# A minibinder on a Legionella PPC domain

The surface covered by the binder spanned a helix, several strands and the neighbouring loops of a PPC domain-containing protein from Legionella. The binder was a 94-residue miniprotein. All structures and outcomes described here came from model predictions, and none from experiment.

Target sequence: MHQDGYSPYILSLKEGDCLFKSIINYASYVNLKSASISGIGALSNVTIGFYHRDAKQHTKKLFPKTYEIASLTGNVTLAEQGWFVHIHAALGSDDFQLFGGHLIDAQASASTEILIFPLNYTVKREKHPDLDIKVISPFMNIENRGEYGNDR

Starting binder sequence: GPDKELKIDIDEKDGIYTVIVGIIENLQSEYKLEKFDDLDDAVEYIQEEVEKYEDDDIEVTATLSDNKRKTQDKEEVYDFKLFKELYLEFVENN

Predicted complex (target, then binder):
């Protein structure tokens, strides 16, 4: 076991691997606290969500084809039910147009490389007092690696 | 459609059952993972998790072994005996 949860890692996905399942398996394996996520490669069977504020409605759409990752960024944080995975993607189609948004699920196509850049402390999410969402707390507890904290 | 989705994934390797439970609410996704060395324990855990949302307007999807078989039938997922039989039938055919 050479990998710990505090070192950056490139998670290599093969054809058909589920993106979120793969991230969660890695997170469990190394007991990941929190991380920044970026990625490159191709995705297929991509589900993207959107919140329509004026209609107060959430929509999801499945895009079954294969698309090139122009951008994939996000983070892994801790919430009440476990790891909170928040990823947005911009995807290129075969006519070189871009689309994307808030990613709900996807599969690797051919090869997909996910950089997991850990933080050395747990970033927690809490329910927003007025909105039906979970947000990063402005006054979170920080677990210091050297036990010196940020001396708030 | 419902505002909540519960995603159950169960997979087995070398006698170890890995269960991932994903809760998607208002497009926000939370996941937990548990491992079991006994199928009955894994299925019991799954039922405990889905029972938490029994009264909710929620879509439930269970995936057996790397997206090879899925069910969205709540009766199959909520019933210990039916879910275990579905999983064992899948394993025997693969």

The binder's third strand paired its backbone with target W83 and V85. The loop before it lay against target H58 and I104, while the first two strands faced the target helix around K21. Each mutant was compared with its parent, the best design at that point.

## The face against the target helix

The first mutant combined I to F at position 20, L to P at position 33 and D to E at position 66. Binder I20 had rested on target K21 and I24, binder L33 on target I24, N25 and S28, and binder D66 had formed a salt bridge with target K21. The combination was likely a setback. F20 traded target I24 for N25, P33 exchanged target N25 and S28 for W83, and E66 lost the bridge. Proline also lacks a backbone NH and may have disturbed the strand.

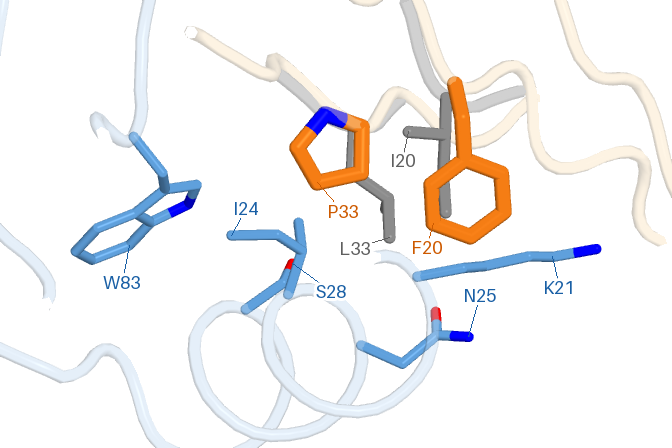
L to P at position 33 and I to F at position 20 near target K21, I24, N25, S28 and W83, with old side chains gray, new ones orange and target residues blue. In every panel, a dashed line is a polar contact in that particular model; the text counts only contacts that most of the models share.

Next came I to K at position 20, again replacing the isoleucine on target K21 and I24, and K to V at position 32, where the lysine had only grazed target Q81. When evaluated, the pair hurt predicted binding. K20 hydrogen-bonded to target N25 and V32 settled on target Q81, but binder E30 lost its hold on that glutamine. Placing a positive charge beside target K21 may also have been costly.

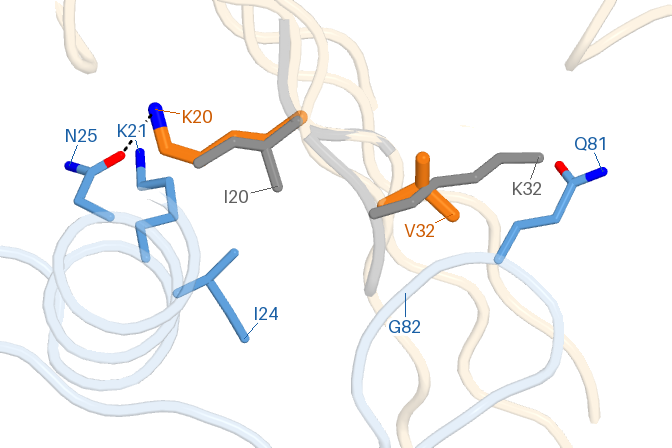
I to K at position 20 and K to V at position 32, with target K21, I24, N25, Q81 and G82.

The same isoleucine changed again in a mutant carrying I to V at position 20, D to Y at position 56 and S to E at position 65. The latter two were loop positions without lasting target contact. These mutations improved predicted binding, and the mutant became the parent.

V20 touched only target K21, while Y56 and E65 made no stable contact. Elsewhere, binder D3 reached target H58 and binder Y53 hydrogen-bonded to target Q81, although binder I24 left target I104 and binder D66 lost its salt bridge. A small, uncharged side chain may suit position 20, but valine was never tested alone.

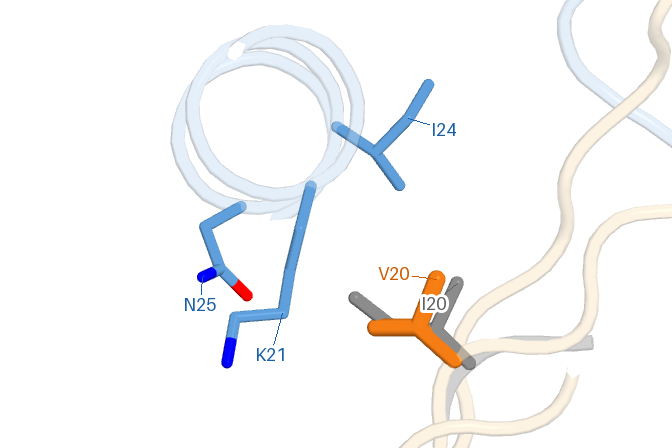
I to V at position 20, with target K21, I24 and N25.

## The central loop and the periphery

Binder L27 lay among target G49, F50, H58, K60 and I104, with its backbone hydrogen-bonded to target H102. L to F at position 27 came with T to I at position 63 and D to E at position 66, neither then in steady contact. This set was likely a step backward. F27 kept the backbone bond but exchanged target F50 for T59, I63 brushed target K21, and E66 stayed free. The rigid ring may have fitted less comfortably than leucine.

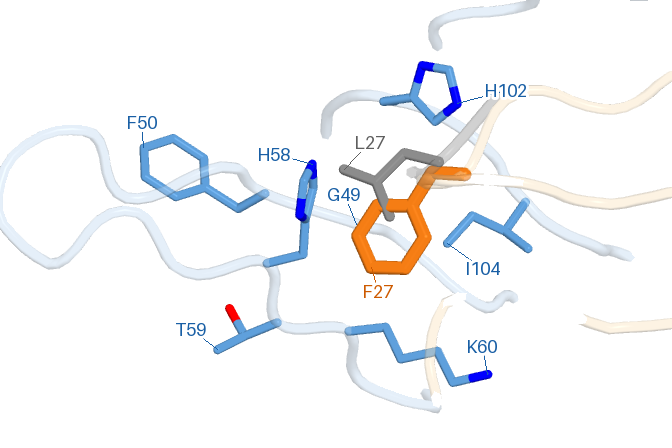
L to F at position 27, with target G49, F50, H58, T59, K60, H102 and I104.

E to G at position 75 and L to E at position 82 altered binder helix residues that had no persistent contact with the target. On evaluation, they helped predicted binding and were carried forward in a new parent.

Neither new residue engaged the target. However, binder N67 now lay on target G16 and hydrogen-bonded to target D17 and the E15 backbone, while binder K7 lost its salt bridge to target D105. Any benefit was presumably indirect, perhaps a shift in how the binder presented its fifth strand.

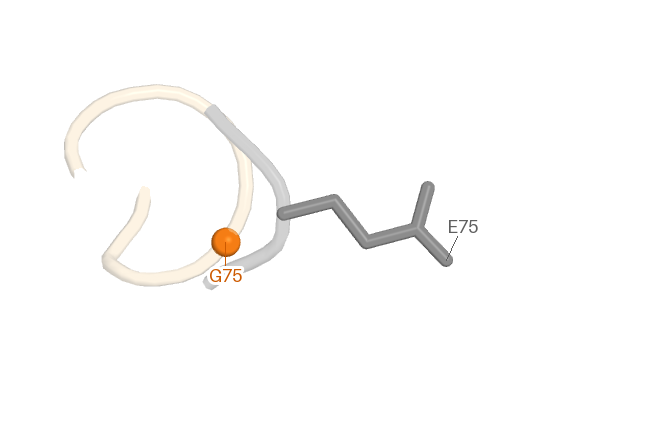
E to G at position 75, with no target residue near enough to be drawn.

L to F at position 33 replaced the leucine on target I24, N25 and S28. It was paired with E to K at position 65, whose backbone by now hydrogen-bonded to target K14. Together they weakened predicted binding. F33 touched target S28 and W83 but, like proline earlier, gave up N25; it also lost target I24. K65 only skimmed target K14. Poorer packing on the helix and repulsion between lysines were both plausible causes.

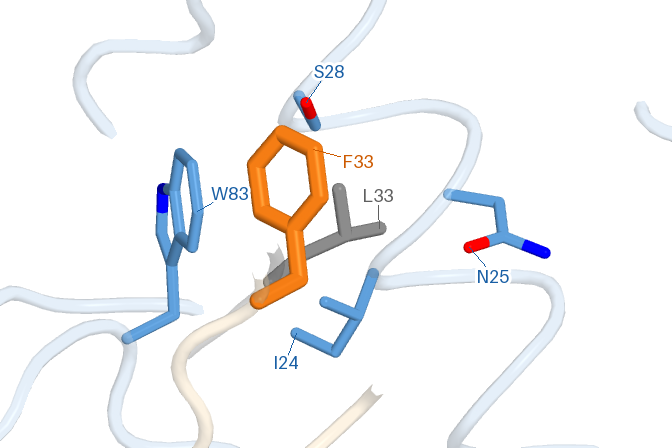
L to F at position 33, with target I24, N25, S28 and W83.

## The paired strand and its neighbours

Binder E30 lay against target A79, Q81 and F84, hydrogen-bonded to the Q81 backbone and formed a salt bridge with target K134. E to Y at position 30 was combined with D to Q at position 11, where the aspartate had bridged to target K21. The mutant was likely a setback. Y30 kept much of the packing but neither polar interaction, Q11 offered target K21 only a hydrogen bond, and binder Y53 released target Q81. Removing acidic partners from both lysines probably mattered.

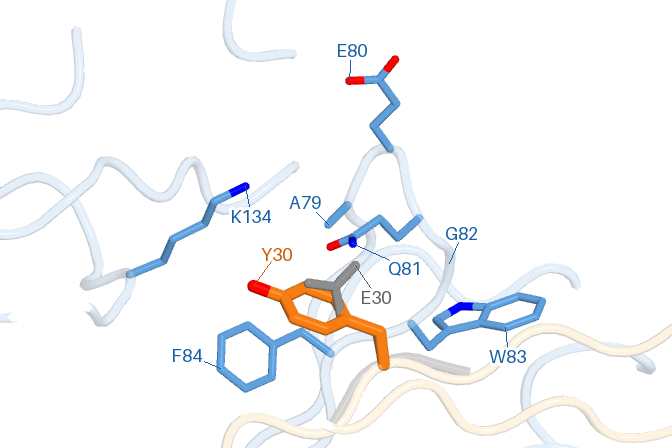
E to Y at position 30, with target A79, Q81, F84 and K134.

E to Q at position 30 changed that glutamate more subtly. Alongside it, R to M at position 69 replaced an arginine that hydrogen-bonded to the backbone of target G16. Evaluation showed that the pair hurt predicted binding. Q30 still packed and hydrogen-bonded at target Q81 but lost K134. M69 made no lasting contact, and binder N67 came off the target loop from E15 to D17. Either the missing charge or the detached loop could have been responsible.

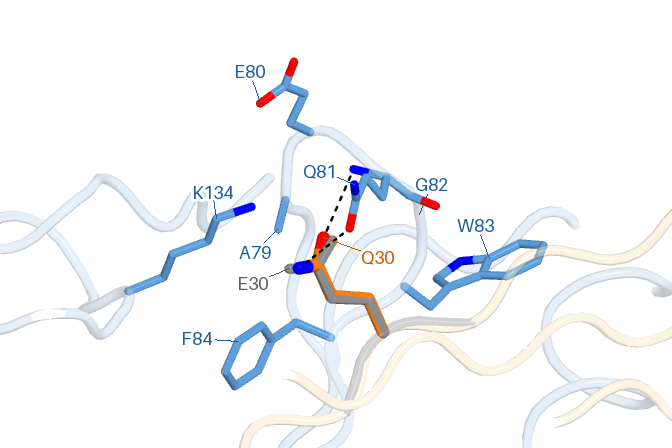
E to Q at position 30, with target A79, Q81, F84 and K134.

Another mutant carried E to S at position 30, K to V at position 32 and R to K at position 69. The old residues had, respectively, bridged to target K134, brushed target Q81 and bonded to target G16. These mutations greatly weakened predicted binding.

S30 and V32 made only glancing contacts, and K69 made no steady one despite keeping the charge. Binder N67 lost target E15 and G16, and binder K7 approached the like-charged target K60. Binder E25 replaced Y53 as a partner for target Q81. Serine was probably too short to do the glutamate's job.

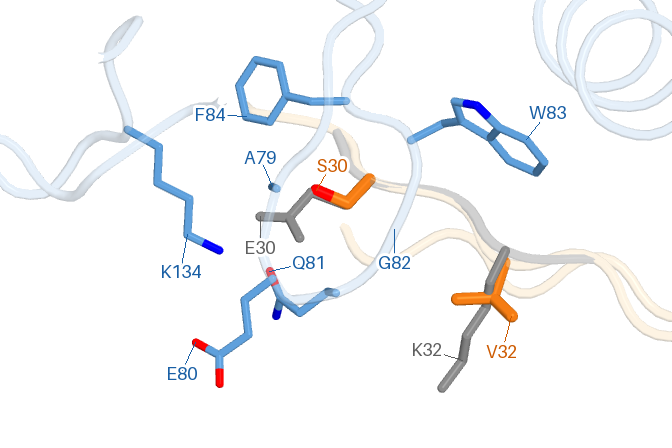
E to S at position 30 and K to V at position 32, with target A79, Q81, G82, W83 and F84.

## Around target H58 and K60

N to Y at position 26 replaced an asparagine that touched target H58 and hydrogen-bonded to target D132. With it, L to A at position 27 trimmed the leucine between target F50 and I104. This pair was likely a wash, and the parent stayed.

Y26 lay against target H58 and D132, its backbone bonding to H58, while binder D3 lost its packing on that histidine. A27 kept only target I104 and the backbone bond to H102. Tyrosine may have compensated for the smaller neighbour, or the leucine may have mattered less than its contacts suggested.

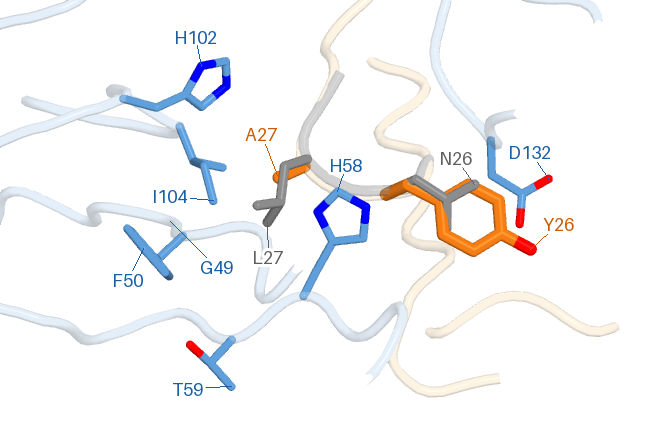
L to A at position 27 and N to Y at position 26, with target F50, H58, H102, I104 and D132.

L to W at position 27 enlarged that same residue. It came with T to L at position 18, which had grazed target N25, and N to E at position 67, which had held target E15 to D17. When evaluated, the set hurt predicted binding badly.

W27 gained packing on target Y51, T59 and H102 and lost K60. L18 and E67 had no stable partners, and binder R69 let go of target G16. The acidic target loop may have repelled E67, and the bulky ring's wider contact evidently did not compensate.

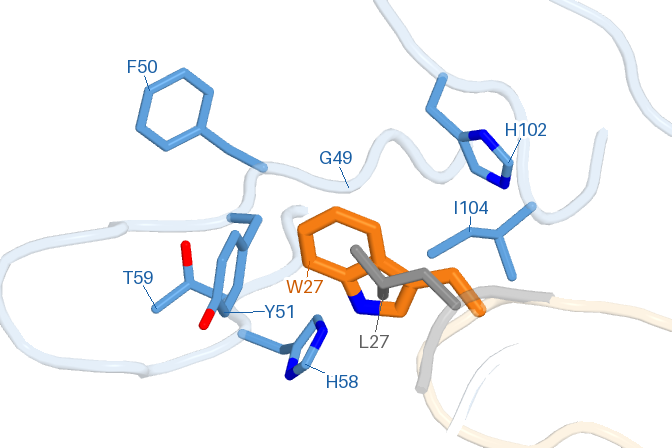
L to W at position 27, with target G49, F50, Y51, H58, T59, H102 and I104.

D to Q at position 3 changed an aspartate that touched and hydrogen-bonded to target H58, while R to L at position 69 removed the arginine bonded to target G16. The pair sharply weakened predicted binding. Q3 kept the packing without the hydrogen bond, L69 had no steady contact, and binder N67 again left the target loop. This suggested that R69 helped hold its neighbour in place, though the loss at position 3 may have contributed.

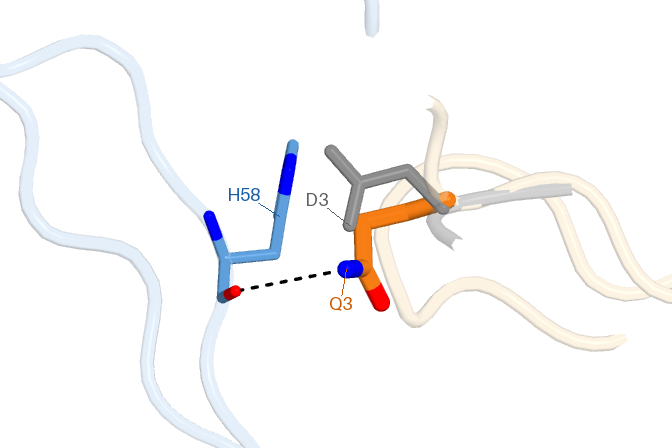
D to Q at position 3, with target H58.

I to E at position 24 and K to G at position 32 replaced binder residues that only lightly touched target K60 and Q81, respectively. This was likely a major setback. E24 gained a salt bridge with target K60 and G32 still grazed target Q81, yet binder N67 and R69 both lost target G16. Glycine and glutamate favor strands less than the residues they replaced, so the binder's sheet may have loosened.

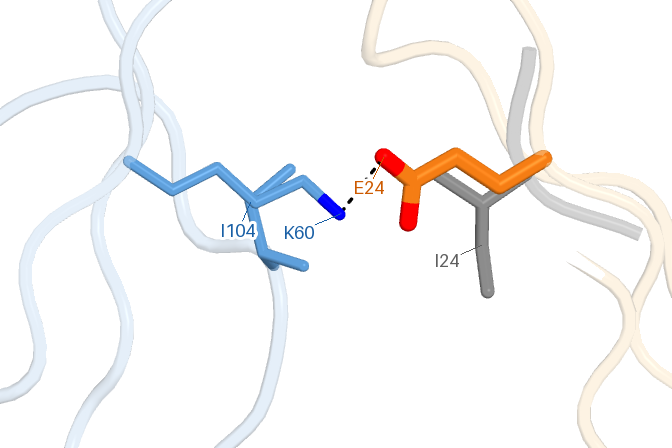
I to E at position 24, with target K60 and I104.

## Facing target K134 and K21

E to S at position 30 was also paired with R to D at position 69, removing the side chains that bonded to target K134 and G16. On evaluation, this hurt predicted binding. S30 touched only target Q81, D69 found no partner, and binder N67 lost target E15 and G16. Binder D11 lost its bridge to target K21, and binder K7 neared target K60. Binder E25 took over the bridge to target K134, apparently without making up for these losses.

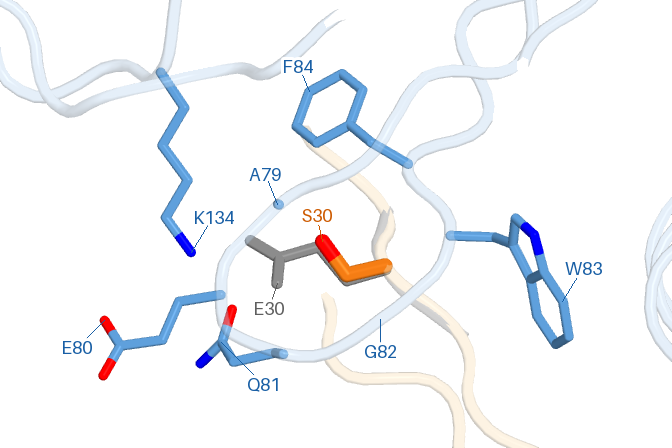
E to S at position 30, with target A79, Q81, F84 and K134.

D to V at position 9, L to F at position 27 and E to D at position 30 changed, respectively, a salt-bridge partner of target K21, the leucine beside target I104 and the glutamate reaching target K134. The mutations weakened predicted binding.

V9 kept only packing on target K21, F27 added target T59 and H102, and D30 made faint contacts without reaching target K134. Binder K32 displaced I23 and Y53 as a partner of target Q81, and binder T63 bonded to target K21. Aspartate's failure to bridge suggested that position 30 needed length as well as charge.

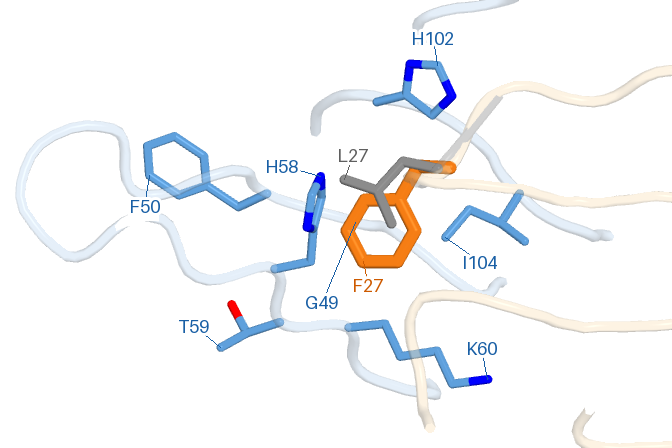
L to F at position 27, with target G49, F50, H58, T59, K60, H102 and I104.

## What the target asks of a binder

The best design combined I to V at position 20, D to Y at position 56, S to E at position 65, E to G at position 75 and L to E at position 82. It was predicted to bind far better than the start, with a confidently modelled interface.

Best binder sequence: GPDKELKIDIDEKDGIYTVVVGIIENLQSEYKLEKFDDLDDAVEYIQEEVEKYEDYDIEVTATLEDNKRKTQDKGEVYDFKEFKELYLEFVENN

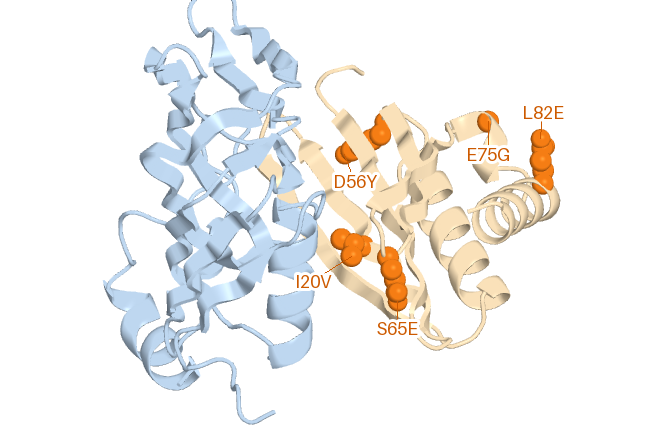
The final complex, with the target pale blue, the binder pale orange and side chains that differ from the start as orange spheres.

The modelled core was a strand pairing, binder S29 and Y31 with target V85 and W83, which was never mutated. Around it, the predictions favored glutamate at binder position 30, long enough to reach target K134, and aspartates at 9 and 11 facing target K21. They also favored binder D3 beside target H58, and binder N67 and R69 hydrogen-bonding to the target loop around G16.

For packing, the predictions favored modest aliphatic side chains on the binder: valine at 20, leucine at 33 and leucine at 27, where alanine was tolerated alongside Y26. They disfavored aromatic rings at those three positions, lysine at 20, proline or glycine in the paired strand, and any tested replacement of binder E30 or R69. Because the mutations always came in groups, each of these preferences remained an inference.